The target was the lysozyme inhibitor LprI N-terminal domain-containing protein from Methyloceanibacter methanicus.

Target sequence: MLIVAWLLSLSVLSANADPEDGPDRLEAANKVIKKKSEELRTRCLENPDIYLPSDAPDYLQGELYERFCWCYGVNSARMGMAELIRKGADGVKSVRTADRYAHAKCYQQAVELGKQQ

Starting nanobody, numbered sequentially along the chain: QVQLQESGGGLVQAGGSLRLSCAASGSIDDFDLMGWYRQAPGKEREFVAAILVGFLTSYADSVKGRFTISRDNAKNTVYLQMNSLKPEDTAVYYCAVILSDDGGTEYWGQGTQVTVSS

This is the structural model for those sequences.
């Protein structure tokens, strides 16, 4: 609710009364988020040497690694889109920072989850 | 690397229309900015229009309602439809791409001249 209301409010204010900014833009944003999340997840799954630091615990493999990549893909895509909606063109420069934050968050969660085994 | 090639500029009378095109070589992501800037003689380069993720558009106030940016993802091409042109729209128009995955590396085309006569 709050995120939807925020997006609708931002769309109206940013576009200065563009009547097509409401629910159609939210649906378009969610479609792009899904596509980007799947692309990032796939890239993560195919490239563990890139996405895991060299000192990553040995248990970060198999299903736990897959869960990490799912977490990363969705969080990076959502946070990146949020920066683009909030900042417009300036948000492009923030996408890499959002990606790094999503990676660190999901990596820390995966490390902690693996310790519970 | 991204290389950008603009086309569609020219001489047009006030009130006329032009459509600019910019073809990008290389991989352009949905989160990358594609846009148009312009520079008139003796002035600094200024923002004209941008499109993000295929649907988030932004325009300079001076062109809002007259110019429309669009993107063809299959052709890796961005367009600027310019209607109701005014002499003050006379400038070199530059296509720009700003990459999202490396913190904002900017690529620029060589520019295309738009001249609007009275």
């Amino acid at each position: 609710m709050l995120i939807v209301a925020w997006l609708l409010s931002l769309s109206v204010l940013s576009a200065n009364a563009d009547p097509e900014d409401g629910p159609d833009r939210l649906e378009a944003a969610n479609k792009v988020i899904k596509k980007k999340s799947e692309e990032l997840r796939t890239r993560c799954l195919e490239n563990p040497d890139i996405y895991l630091p060299s000192d990553a615990p040995d248990y970060l493999q198999g299903e736990l690694y897959e869960r990490f990549c799912w977490c990363y893909g969705v969080n990076s895509a959502r946070m990146g889109m949020a920066e683009l909606i909030r900042k417009g063109a300036d948000g492009v420069k923030s996408v890499r920072t959002a990606d790094r934050y999503a990676h660190a968050k999901c990596y820390q969660q995966a490390v902690e989850l693996g310790k519970q085994q | 690397q991204v290389q950008l090639q603009e086309s569609g500029g020219g001489l047009v009378q006030a009130g006329g229309s032009l459509r600019l095109s910019c073809a990008a070589s290389g991989s352009i992501d949905d989160f990358d900015l594609m846009g148009w800037y312009r520079q008139a003689p003796g002035k600094e380069r200024e923002f004209v229009a941008a499109i993000l993720v295929g649907f988030l558009t932004s325009y300079a106030d001076s062109v809002k309602g007259r110019f429309t940016i669009s993107r063809d993802n299959a052709k890796n091409t961005v367009y600027l439809q310019m209607n109701s042109l005014k002499p003050e729209d006379t400038a070199v128009y530059y296509c720009a791409v700003i990459l999202s995955d490396d913190g904002g590396t900017e690529y620029w085309g060589q520019g295309t001249q738009v001249t609007v006569s009275s």

All structures and binding outcomes here are computer predictions, not measurements.

The first variant was L33F+D102E. The nanobody's Leu33, in CDR1, sat against target Ala89 and Val92, while Asp102, in CDR3, only grazed target Arg96. Evaluated for predicted binding, the pair was called roughly neutral, so the starting design remained the incumbent. The pose shifted, with Phe33 keeping Ala89 but losing Val92, and Glu102 stayed marginal. The larger ring seems to have been accommodated without adding anything.

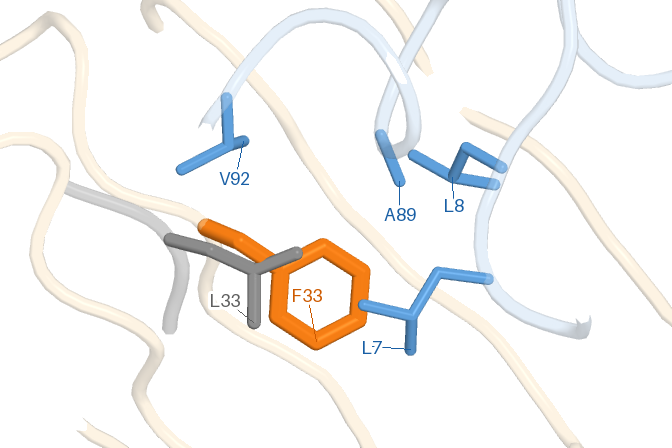
L33F with target Ala89 and Val92, showing the old side chain in gray, the new one in orange and target residues in blue. Here and below, any dashes link polar atoms that lie close in one sampled model; the text follows the consensus of the predictions, so the two can differ.

In D29N+G103R, CDR1 Asp29 had formed a salt bridge with target Lys36, although it also lay near the like-charged Glu39. CDR3 Gly103 had brushed target Lys93 and Arg96. The predicted outcome against the incumbent was a large loss. The model could not place the variant reliably. Asparagine cannot form the salt bridge, and arginine brings positive charge toward two basic residues, so either could have hurt.

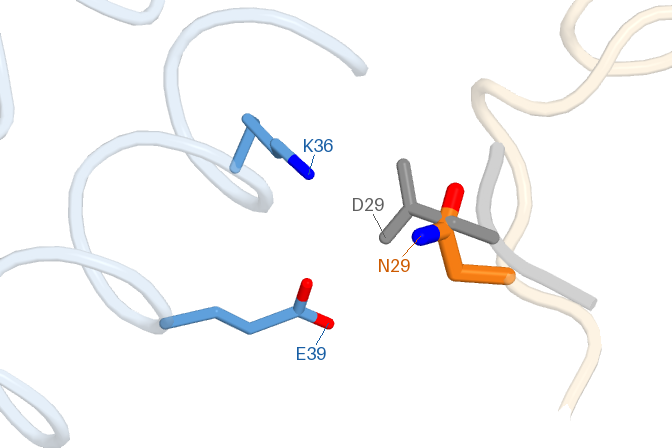
D29N overlaid on the incumbent's pose, with target Lys36 and Glu39.

F55E+D101E changed CDR2 Phe55, which covered target Ala28, Ala29 and Met81, and CDR3 Asp101, which made a backbone hydrogen bond with target Arg96. Per the model, this probably impaired recognition severely. No dependable binding mode emerged. Putting a carboxylate on a nonpolar patch looks costlier than lengthening an aspartate, though the two were not tested separately.

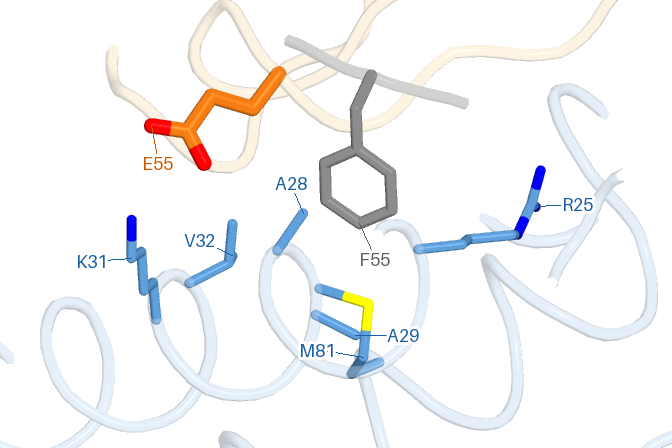
F55E with target Arg25, Ala28, Ala29 and Met81.

Next came V53I+L56F+G104S. In CDR2, Val53 touched target Val32 and Met81, and Leu56 touched target Leu84 and Ile85. CDR3 Gly104 was at the fringe, by target Lys93. The predicted effect was much weaker binding, with no trustworthy pose. Both CDR2 mutations stayed hydrophobic but added bulk, which may have crowded the target's helices.

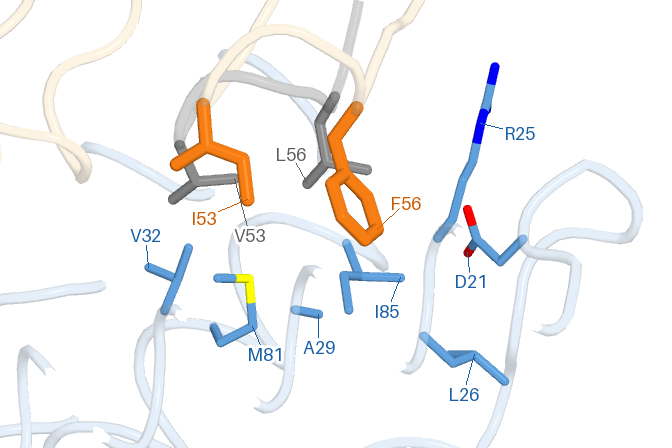
L56F and V53I with target Val32, Met81 and Ile85.

D29Y+F31Y replaced the CDR1 aspartate paired with target Lys36, along with Phe31, which nestled among target Lys36, Ala77, Gly80, Met81, Leu84 and Val95. The variant's predicted affinity decreased sharply, and its placement became uncertain. Tyr29 gave up the charge pair, and Tyr31 would have carried a hydroxyl into a mostly nonpolar pocket, where it might find no partner.

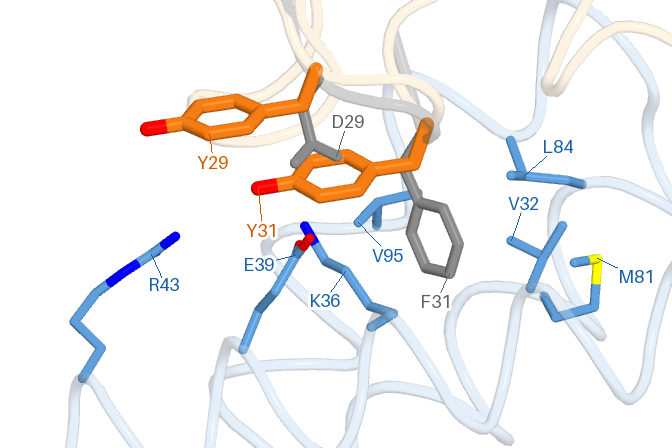
F31Y and D29Y overlaid on the incumbent's pose, with target Lys36, Glu39, Met81 and Leu84.

D30T+L56K altered CDR1 Asp30, salt-bridged to target Lys35, and the CDR2 leucine resting on target Leu84 and Ile85. The computed call on binding was strongly unfavorable. The model settled on no clear complex, plausibly because one mutation removed a charge pair and the other put a charge on a greasy surface.

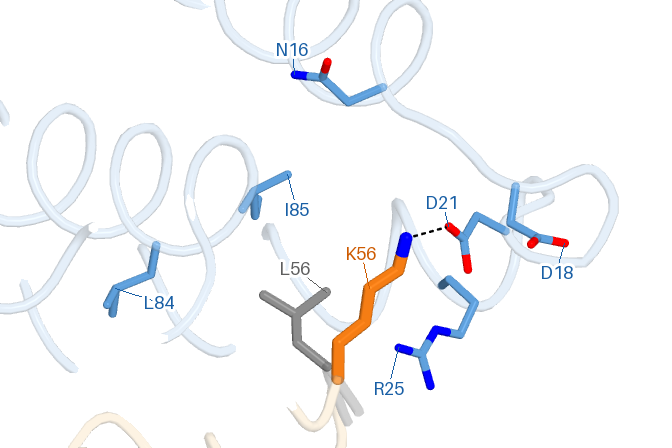
L56K with target Arg25, Leu84 and Ile85.

F31G+L33Y involved two CDR1 hydrophobes, Phe31 in the pocket around target Met81 and Leu84, and Leu33 on target Ala89 and Val92. Relative to the incumbent, the modelled outcome was a heavy loss, without a reliable pose. Glycine would empty the pocket and loosen the loop. Since a ring at position 33 had been tolerated earlier, that seems the likelier cause, though the tyrosine hydroxyl may have contributed.

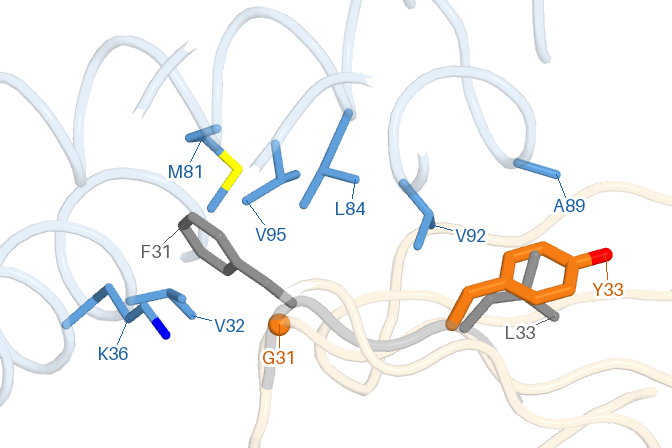
F31G and L33Y overlaid on the incumbent's pose, with target Met81, Leu84, Ala89 and Val92.

F31W+D101A changed the same pocket-filling phenylalanine and the CDR3 aspartate that hydrogen-bonded with target Arg96. According to the model, recognition probably suffered badly, and the docking could not be trusted. Tyrosine, glycine and tryptophan at position 31 had now all appeared in large losses. That suggests a pocket closely matched to phenylalanine, although each came with a second mutation.

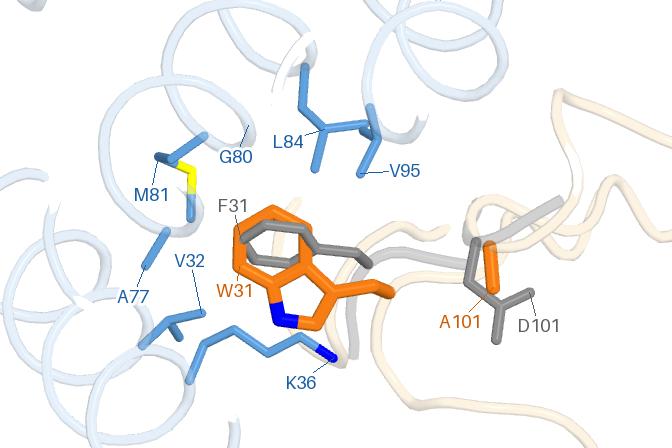
F31W and D101A with target Ala77, Gly80, Met81, Leu84 and Val95.

In L33I+S100G+D102A, the nanobody's Leu33 had contacted target Ala89 and Val92, CDR3 Ser100 had leaned on target Val95, and Asp102 had skimmed target Arg96. Binding was expected to get far weaker. No convincing pose was left to inspect. Isoleucine branches closer to the backbone than leucine and may have fitted poorly, while glycine would drop the serine's contact and make CDR3 floppier.

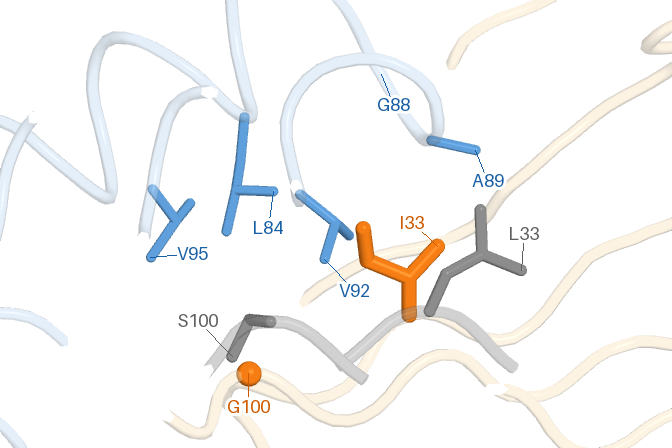
L33I and S100G with target Ala89, Val92 and Val95.

L56Q+G103A swapped the CDR2 leucine on target Leu84 and Ile85 and the CDR3 glycine near target Lys93 and Arg96. Predicted affinity fell steeply, and the binding geometry was unresolved. A polar amide is probably a poor substitute against aliphatic side chains. The loop may also have needed a backbone shape that glycine adopts more easily than alanine.

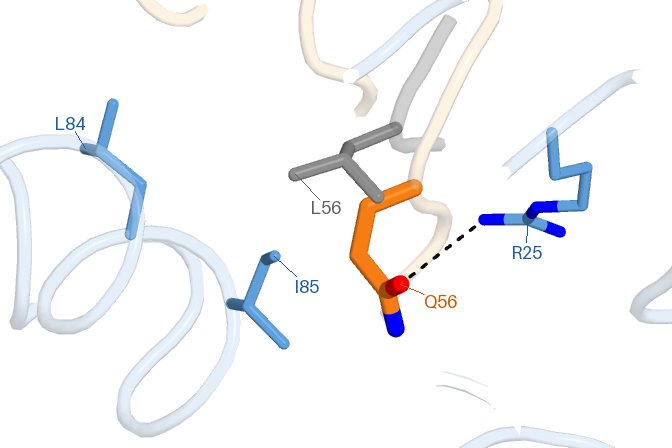
L56Q with target Arg25, Leu84 and Ile85.

L52I+L99F+D101N followed. CDR2 Leu52 lay on target Leu84 and Gly88. In CDR3, Leu99 hardly reached target Val92, and Asp101 had its backbone hydrogen bond with target Arg96. The call on predicted binding was favorable, and this variant became the incumbent with all three mutations. Ile52 kept Leu84 and traded Gly88 for Val92, Phe99 remained peripheral, and Asn101 retained only a glancing contact with Arg96. Better hydrophobic packing at position 52 is a reasonable guess, but none of the mutations was isolated. The hydrogen bond at 101 appeared dispensable.

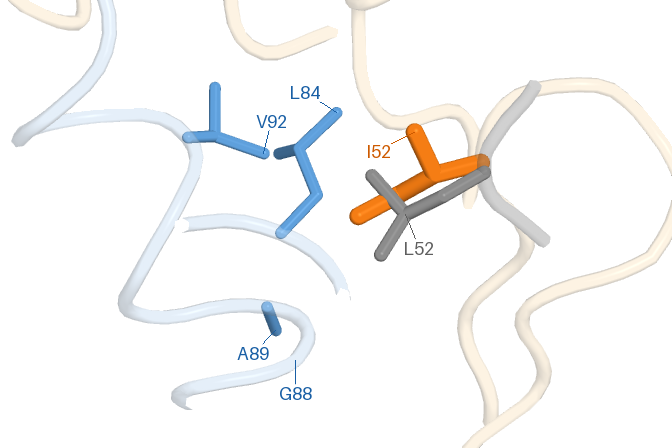
L52I with target Leu84, Gly88, Ala89 and Val92.

On that background, L56P+D102N changed the CDR2 leucine against target Leu84 and Ile85 and the CDR3 aspartate at the edge of target Arg96. Compared with the incumbent, the computed outcome was a major loss. The model found no credible arrangement. Proline would shorten the side chain's reach and constrain CDR2, and asparagine would remove a negative charge near a basic patch.

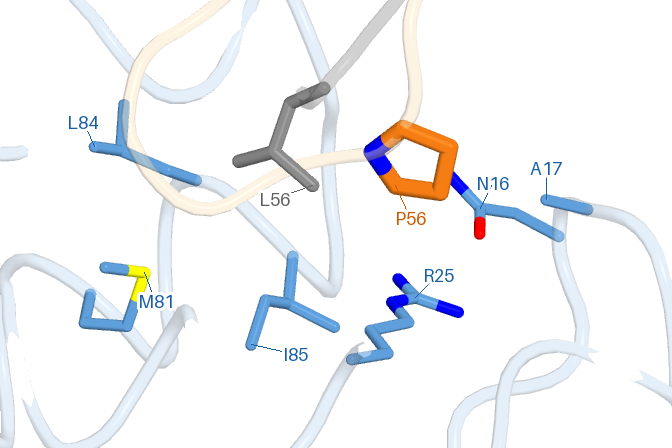
L56P overlaid on the incumbent's pose, with target Met81, Leu84 and Ile85.

L33G+S100M+G103E replaced the nanobody's Leu33 on target Ala89 and Val92, Ser100 on target Val95, and Gly103 beside target Lys93 and Arg96. Per the model, it probably impaired recognition greatly, leaving the pose in doubt. Gly33 would strip away a hydrophobic contact, and methionine may have been too long for the serine's spot. Positive, neutral and negative replacements for Gly103 had all accompanied losses, so charge alone seems a poor explanation there.

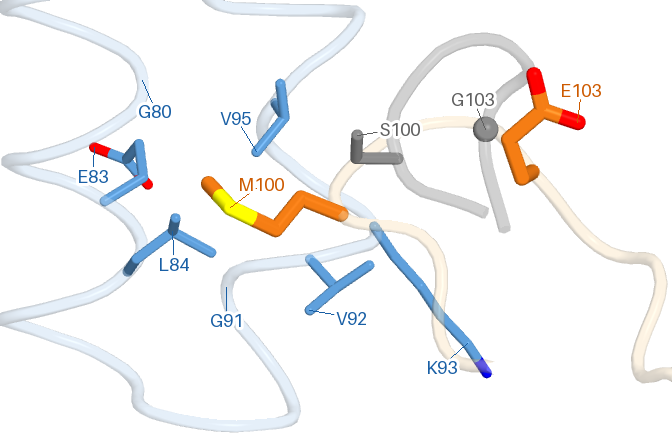
S100M and G103E overlaid on the incumbent's pose, with target Val92, Lys93 and Val95.

I52F+S58Y was confined to CDR2, where Ile52 touched target Leu84 and Val92 and Ser58 had no consistent contact. The predicted effect was stronger binding, and both mutations were carried forward in the new incumbent. Phe52 added target Ala89 to its contacts, while Tyr58 lay over target Gly88 and hydrogen-bonded to the backbone of Leu84. Elsewhere, nanobody Phe31 regained target Ala77 and framework Phe47 reached Ala89, although Phe55 lost target Met81. The two rings probably covered more of this surface, where the target's small residues leave room, but their shares could not be separated.

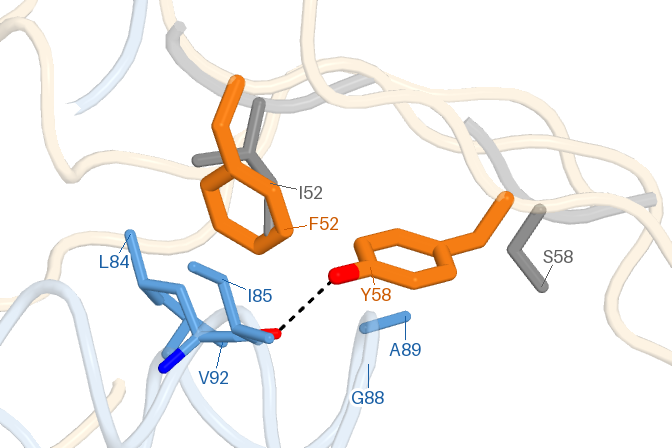
I52F and S58Y with target Leu84, Gly88, Ala89 and Val92.

F52L+Y58S+I98D restored the starting residues in place of those two CDR2 rings, which spanned target Leu84, Gly88, Ala89 and Val92. It also changed CDR3 Ile98, another contact with Val92. The variant's modelled affinity decreased greatly, and it could not be positioned with confidence. Leu52 and Ser58 had supported a defined pose in the starting design, so the collapse may owe most to an aspartate facing the nonpolar Val92.

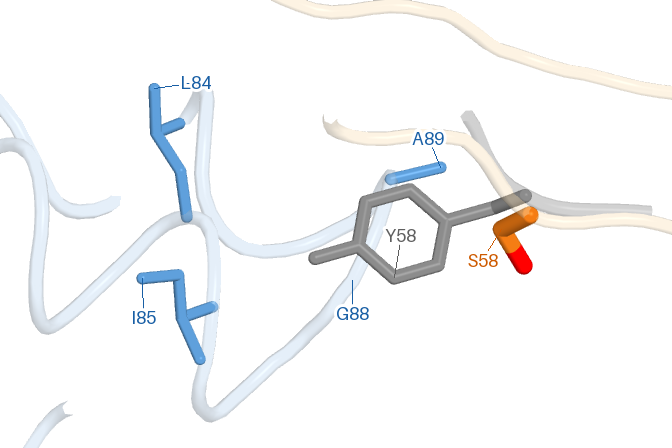
Y58S overlaid on the incumbent's pose, with target Leu84, Ile85, Gly88 and Ala89.

D30T+L56V again removed the CDR1 aspartate paired with target Lys35, this time shortening the CDR2 leucine on target Leu84 and Ile85. The predicted effect on binding was judged highly unfavorable, with no well-defined complex. Valine may not have reached far enough. However, D30T had now featured in two large losses, so the missing salt bridge could account for both.

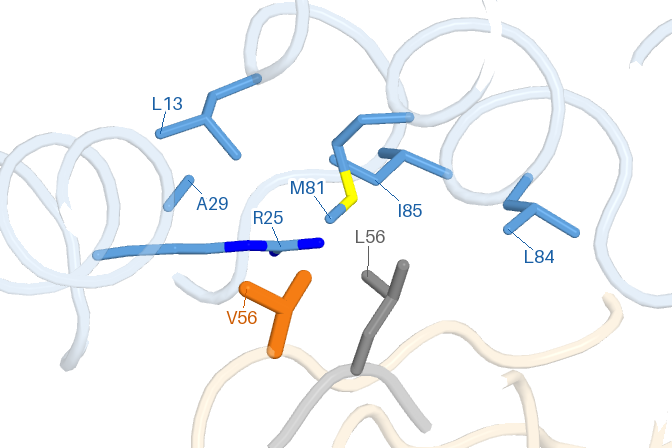
L56V with target Met81, Leu84 and Ile85.

V53A+F99L trimmed CDR2 Val53, which by then touched only target Val32, and returned CDR3 Phe99, loosely adjacent to target Val92, to leucine. The predicted outcome against the incumbent was a large gain, and both mutations were kept. Ala53 still touched Val32, Leu99 stayed marginal, and nanobody Phe55 regained target Met81. A smaller residue at 53 may have let the loop settle closer, consistent with the earlier loss involving isoleucine there. Still, the reversion could have contributed, and these modest contact changes do not fully explain so large a gain.

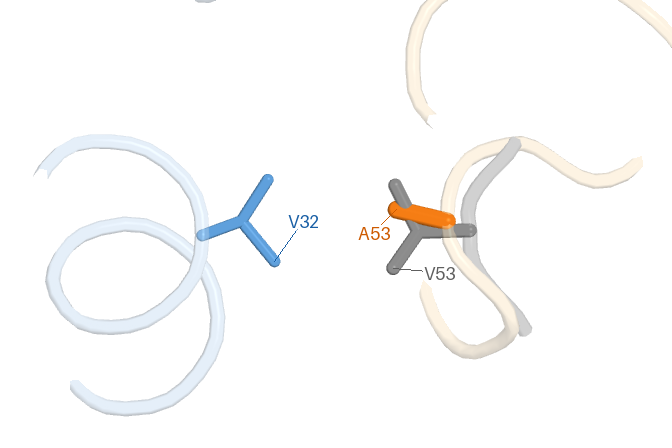
V53A with target Val32.

That variant was the best overall. It carried L52F+V53A+S58Y+D101N relative to the start and was predicted to bind far better, with a confidently modelled interface.

Final sequence: QVQLQESGGGLVQAGGSLRLSCAASGSIDDFDLMGWYRQAPGKEREFVAAIFAGFLTYYADSVKGRFTISRDNAKNTVYLQMNSLKPEDTAVYYCAVILSNDGGTEYWGQGTQVTVSS

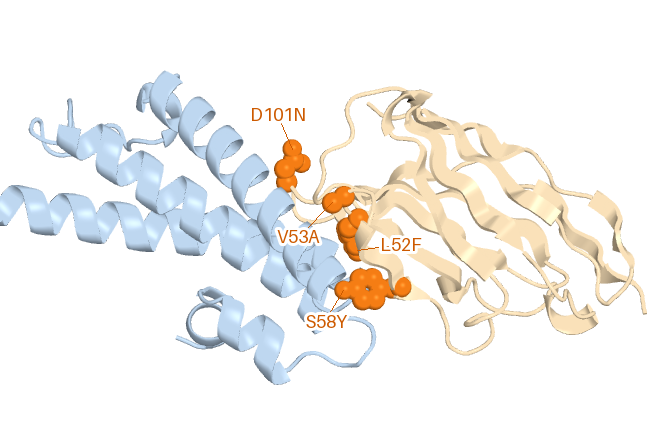
The final complex, with the target in pale blue, the nanobody in pale orange and side chains that differ from the start as orange spheres.

The predictions favor a binder that covers this target's largely helical, nonpolar face with well-fitted hydrophobes. In CDR1, that means Phe31 in the pocket by target Gly80, Met81, Leu84 and Val95, and leucine, or perhaps phenylalanine, at 33 against target Ala89. In CDR2, they favor Phe52 and Tyr58 over target Leu84, Gly88, Ala89 and Val92, a small Ala53 against target Val32, Phe55 across target Ala28, Ala29 and Met81, and Leu56 on target Leu84. Framework Phe47 and CDR3 Ile98 extend that coverage.

Around the rim, the favored design has acidic residues facing the target's lysines: Asp29 with Lys36, Asp30 with Lys35 and Glu106 with Lys93. Its CDR3 keeps a small Ser100 on target Val95, backbone hydrogen bonds from Ser100 and Asp102 to target Arg96, and glycines at 103 and 104.

The predictions argue against charged or polar residues at 55, 56 and 98, resizing 31 or 56, adding bulk at 53, replacing contact side chains with glycine, and giving up the CDR1 salt bridges. Every variant combined mutations, so these preferences for single positions remain inferences.